# Mutants of a minibinder against bacterial SsrA-binding protein

Target, SsrA-binding protein: MDRKIVTTNRKAFHDYSIIEKYVAGIVLTGTEIKSIRKNAINLKDSFCKIEDNEIFLYKCHISPYEQGNRFNHEAERTRKLLLTKKEILKMQTKVKQDNYTIIPLEVFLSHGFAKIEIGLAKGKKLHDKRDDIAKKDQKREMDRASKIRY

Starting binder: EELSFEEAMRRIERLLRRVMRRGYEELYNYLYDVLEMIREGMEVEEEDVMSGGMEEFIEYMADRYNLSPEEREELERLLRLAVRAALR

All structures and effects on binding described here are computed, and none has been measured.

## D63L + R64K

On binder helix 3, D63 rests against target T84 and K85 and hydrogen-bonds to the K85 backbone, while R64 forms a salt bridge with target E54 and bonds to the N53 backbone. Mutating both is predicted to destabilize the complex severely. No reliable binding geometry emerges. Leucine's inability to make side-chain hydrogen bonds and lysine's smaller set of donors may both contribute.

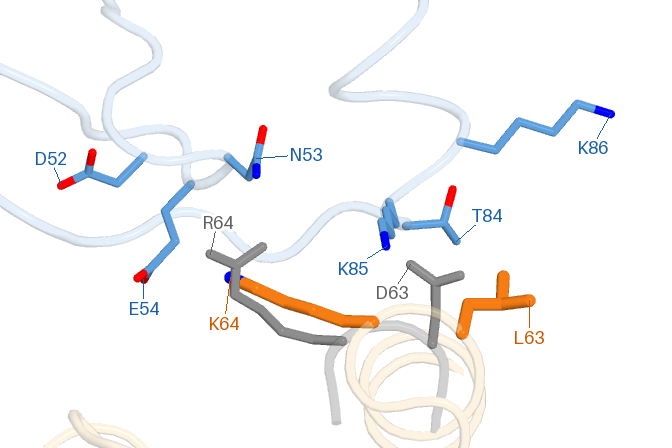
D63L + R64K (old side chains gray, new ones orange) beside target N53, E54, T84 and K85 (blue). Only one of the repeated predictions is pictured each time, with dashes for its possible hydrogen bonds; some don't hold up in repeat predictions, and the text doesn't count them.

## E26D + D33N + R64Q

Binder E26 touches target V27 and pairs with R77, binder D33 bonds to the target G30 backbone, and binder R64 pairs with target E54. This mutant is expected to hurt greatly. Both salt bridges and the G30 bond disappear, although Q64 still bonds to target N53. Reach and charge probably matter even in such conservative exchanges.

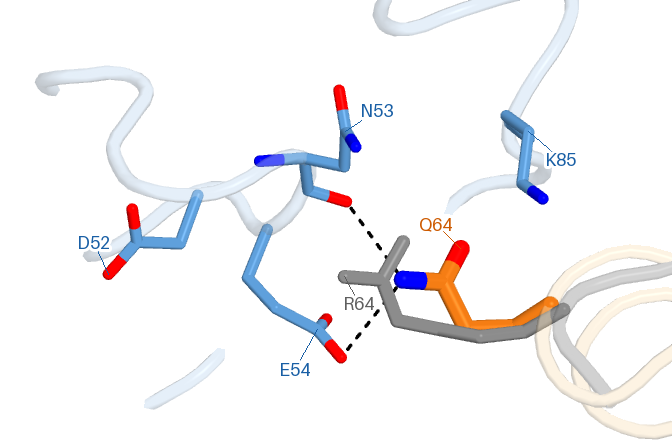
R64Q with target D52, N53, E54 and K85.

## D48N + E56W + R64N

Binder D48 touches target H111, and binder E56 bonds to the target G25 backbone and pairs with K115. Replacing them along with R64, the partner of target E54, is predicted to be strongly destabilizing. The binder shifts: N48 keeps its contact, W56 only grazes target V23 and K115, and N64 turns to target L83 and K85. Binder Y60 also loses its bond to target E54, suggesting that an anchor has come loose.

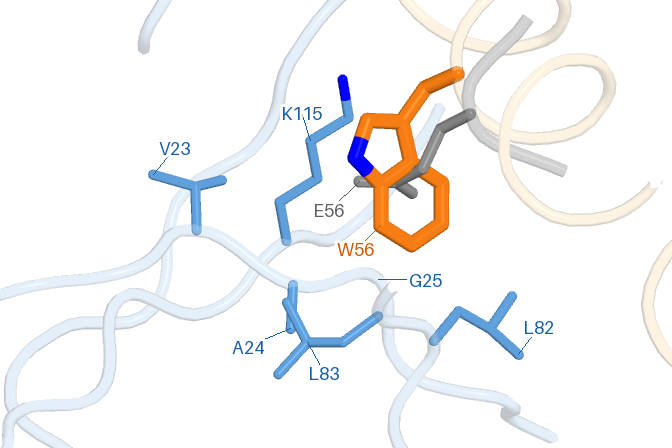
E56W with target V23, G25, L82 and K115.

## L15F + M37V

Binder L15, in helix 1, has no lasting target contact, while M37, in helix 2, lies against target I33 and R37. The pair is predicted to stabilize the complex and becomes the incumbent. V37 meets target I33 and K34, and binder D33 and V34 gain contacts with target T29 and I33, respectively. The smaller valine may let helix 2 settle closer, though F15 could contribute indirectly.

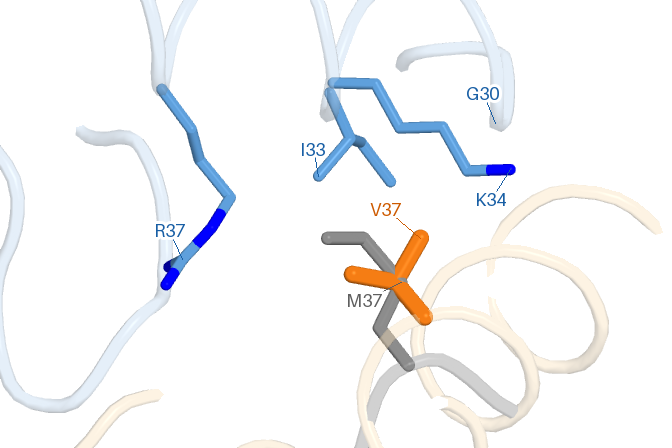
M37V with target G30, I33, K34 and R37.

## D33T + V49Q

In the incumbent, D33 touches target T29 and bonds to the G30 backbone, and binder V49 leans on target F113. A large destabilization is predicted. T33 reaches target I33 but loses the hydrogen bond, while Q49 leaves F113 to bond to the target H111 backbone. The new contacts apparently cannot replace a polar anchor and a hydrophobic contact.

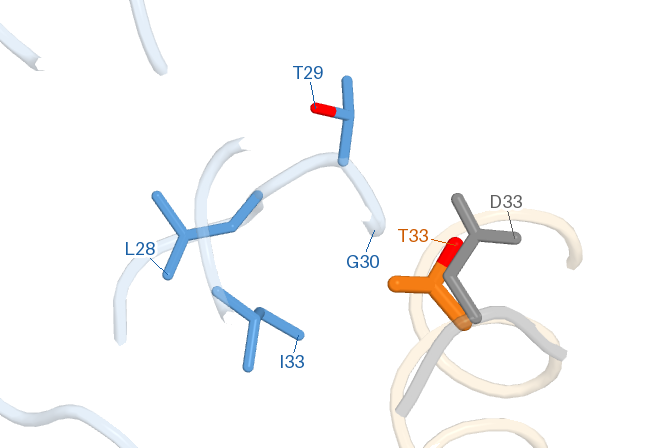
D33T with target L28, T29, G30 and I33.

## V44L + G52L + R64E

Binder loop residue V44 grazes target H111, the G52 backbone bonds to target K115, and R64 engages target N53, E54 and L83. Together the mutations are expected to hurt badly. The binder cannot be placed with confidence. Glutamate at 64 plausibly repels target E54, and leucine may not fit where glycine sits.

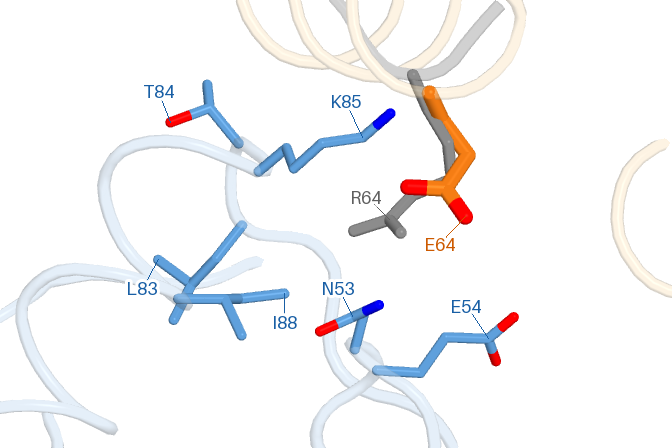
R64E with target N53, E54, L83 and K85.

## Y30M + V37W

On binder helix 2, Y30 covers target V27 and L28, and V37 sits against target I33 and K34. The complex is predicted to be greatly destabilized. With no dependable structure the cause is uncertain, but methionine gives up a flat aromatic surface and tryptophan may overfill the valine's space.

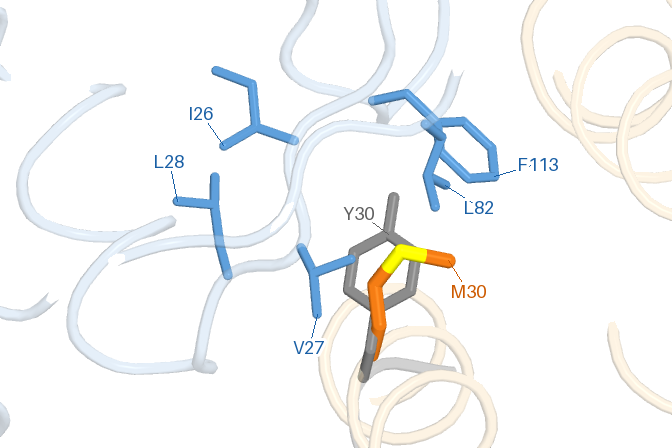
Y30M with target V27, L28, L82 and F113.

## D63L + N66G

Binder D63 contacts target T84 and bonds to the K85 backbone, while N66, in the following binder loop, only brushes K85. This combination is expected to hurt severely. The binding mode is unresolved, as in the earlier D63L mutant. That recurrence points to the aspartate's hydrogen bond, although neither mutant isolates it.

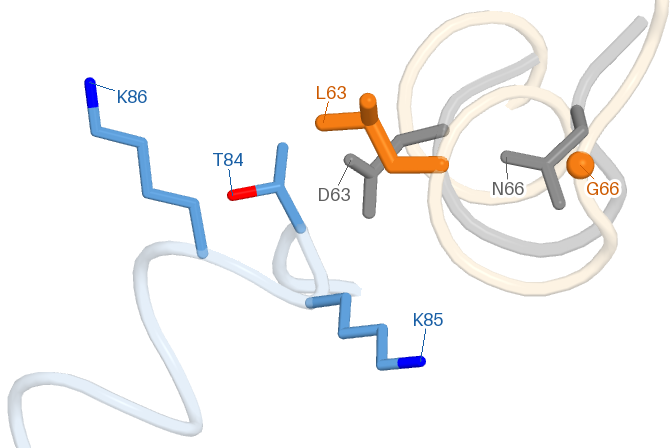
D63L + N66G with target T84, K85 and K86.

## Y30W + D33R + E40K

Along binder helix 2, Y30 touches target V27 and L28, D33 bonds to target G30, and E40 pairs with target K34. The prediction is a strong destabilization, with no trustworthy placement of the binder. The two charge reversals are likely contributors: arginine cannot accept aspartate's hydrogen bond, and K40 would face another lysine.

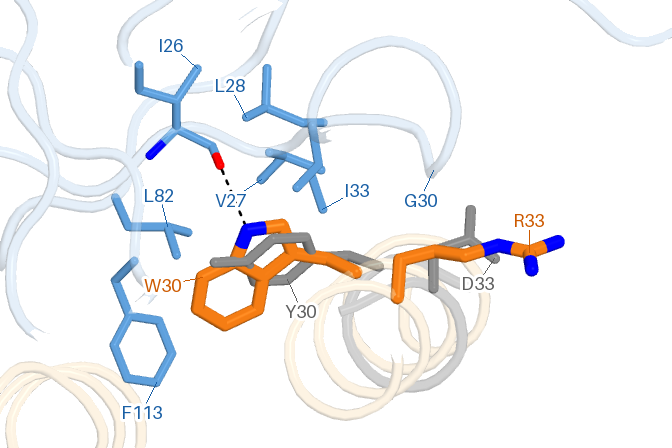
Y30W + D33R with target V27, L28, G30 and I33.

## E26D + Y30E

The incumbent's E26 pairs with target K80 and touches V27, and binder Y30 lies over target V27 and L28. Changing both is expected to hurt a great deal. No convincing bound arrangement results. Aspartate may be too short for the salt bridge, and glutamate at 30 would put a charge on a hydrophobic patch.

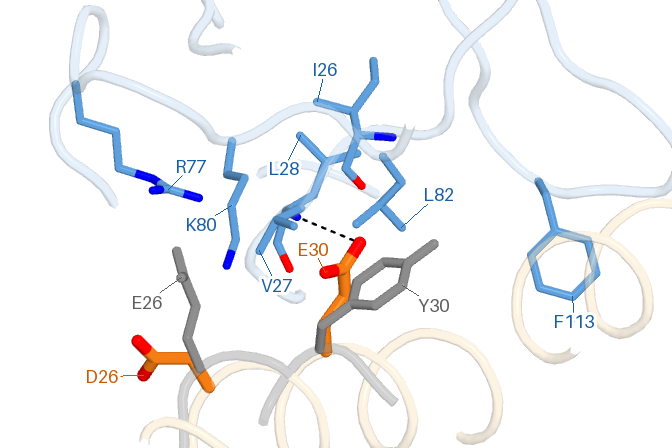
E26D + Y30E with target V27, L28, R77 and K80.

## Y30W + V37F

Both mutations enlarge binder side chains, Y30 over target V27 and L28, and V37 against target I33 and K34. They are predicted to destabilize the complex markedly. W30 adds contacts with target L82 and F113 and a bond to the I26 backbone, but F37 moves to target R37 and G112. The contacts that binder D33 and V34 gained with L15F + M37V vanish, suggesting that the extra bulk unseats helix 2.

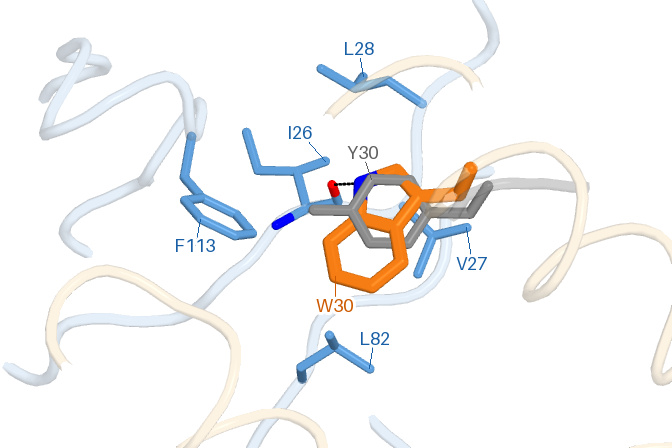
Y30W with target I26, V27, L28, L82 and F113.

## G52H + Y60I

In binder helix 3, the G52 backbone bonds to target K115, and Y60 bonds to target E54 while resting on L82. This mutant is expected to hurt substantially. H52 touches target H111 instead, and I60 contacts target L82 and L83 without bonding to E54. Tyrosine probably suits this site because it serves both a hydrophobic and an acidic neighbor, though G52H may share the blame.

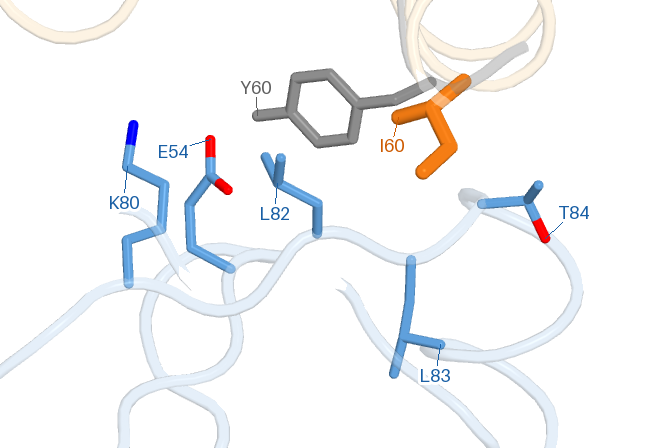
Y60I with target E54, L82 and L83.

## V34H + M42N + V49M

Binder V34 touches target I33 and F113, loop residue M42 lies along target R37 and G112, and V49 also meets target F113. The mutations are predicted to destabilize the complex, though less than the earlier setbacks. H34 and M49 keep those partners, whereas N42 disengages. Losing methionine's reach and placing a polar ring against hydrophobic residues are both plausible costs.

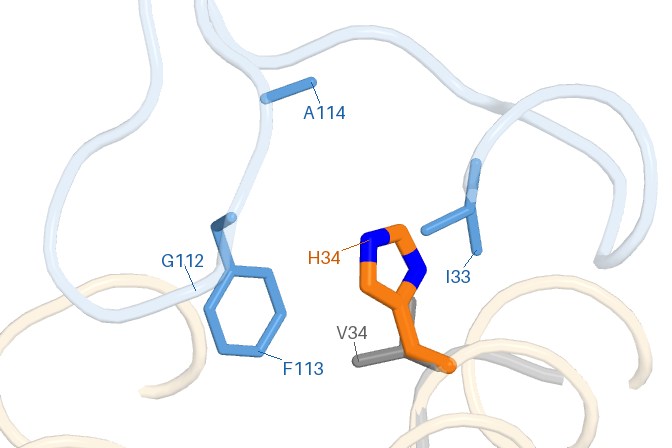
V34H with target I33, G112 and F113.

## E56P + L81N

Binder E56 bonds to the target G25 backbone and pairs with K115, while L81, in binder helix 4, makes no persistent target contact. The mutant is expected to help and becomes the incumbent. P56 nestles against target G25 and K115, and binder I38 gains target F113 as binder M54 loses it. Compact packing may outweigh glutamate's polar bonds here, but an indirect effect of L81N cannot be excluded.

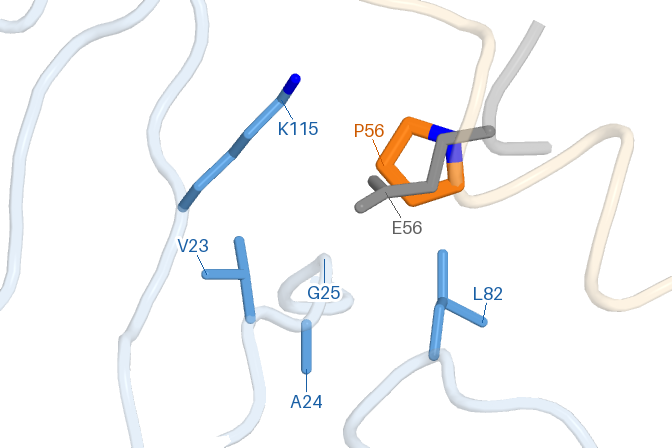
E56P with target V23, G25, L82 and K115.

## E36Q + S51R + E55Y

None of binder E36 (helix 2), S51 or E55 (helix 3) consistently touches the target. Predicted stability is essentially unchanged, and the incumbent stays. Q36 and Y55 remain unengaged, while R51 meets target H111 as binder D48 lets go of it. This and a few other exchanges of contacts may roughly cancel.

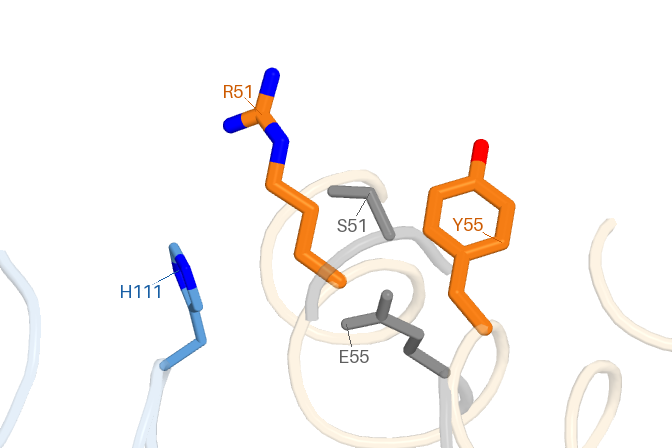
S51R + E55Y with target H111.

## D33Y + Y60V

Binder D33 bonds to the target G30 backbone, and binder Y60 bonds to target E54 while lying against it and L82. The pair is predicted to destabilize the complex sharply. Y33 touches target T29, G30 and I33, and V60 touches target L82 and L83, but both hydrogen bonds are gone. As before at these positions, packing seems a poor substitute.

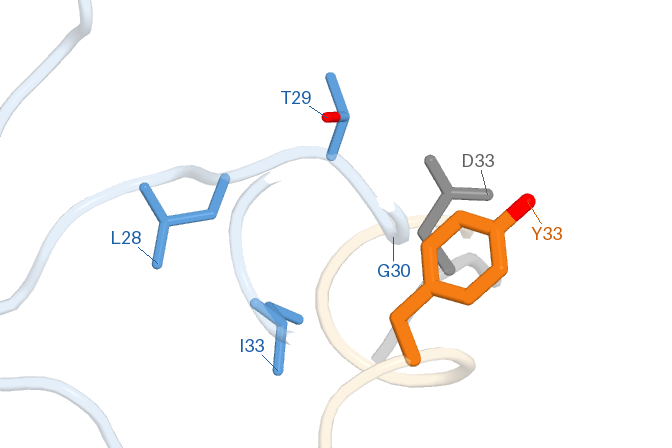
D33Y with target L28, T29, G30 and I33.

## S51R + S68T + V83A

Binder S51 (helix 3), S68 (a loop) and V83 (helix 4) all lack lasting target contacts. The combination is expected to help and replaces the incumbent. R51 rests on target H111 and bonds through its backbone to target K115, while binder Y30 gains target L82 and binder V44 gains target F113. T68 and A83 stay unengaged. Because the earlier S51R mutant is neutral, the accompanying mutations probably matter, in ways the contacts do not explain.

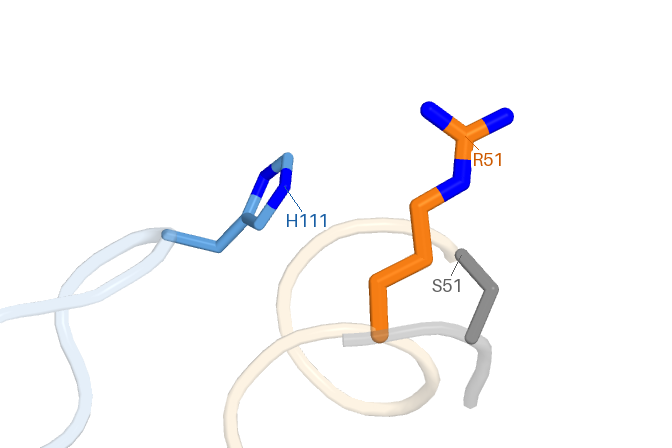
S51R with target H111.

## L15F + M37V + S51R + E56P + S68T + L81N + V83A

The best design overall carries these seven mutations and is predicted to form a far more stable complex than the starting binder.

Final binder: EELSFEEAMRRIERFLRRVMRRGYEELYNYLYDVLEVIREGMEVEEEDVMRGGMEPFIEYMADRYNLTPEEREELERLLRNAARAALR

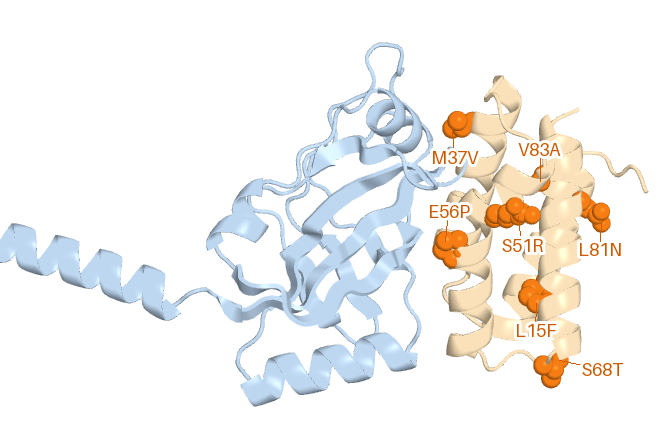
The final complex, with the target pale blue, the binder pale orange and side chains that differ from the start as orange spheres.

The predictions favor a hydrophobic center flanked by polar anchors, supplied mainly by binder helices 2 and 3. In the center, binder Y30 covers target V27, L28 and L82, and nonpolar binder residues V34, I38, M42, V44 and V49 gather around target F113. Compact side chains are preferred at binder 37, with valine against target I33 and K34, and at 56, with proline against target G25 and K115. Arginine is accommodated at 51, beside target H111.

The favored anchors are aspartates at binder 33 and 63 for the target G30 and K85 backbones, tyrosine at 60 and arginine at 64 for target E54, and glutamates at 26 and 40 for target K80 and K34. Since every mutant combines changes, these individual preferences remain inferences. The predictions argue against shortening, neutralizing or reversing the charged anchors, replacing either of these tyrosines, making the central side chains polar, or adding bulk at binder 37 and 52.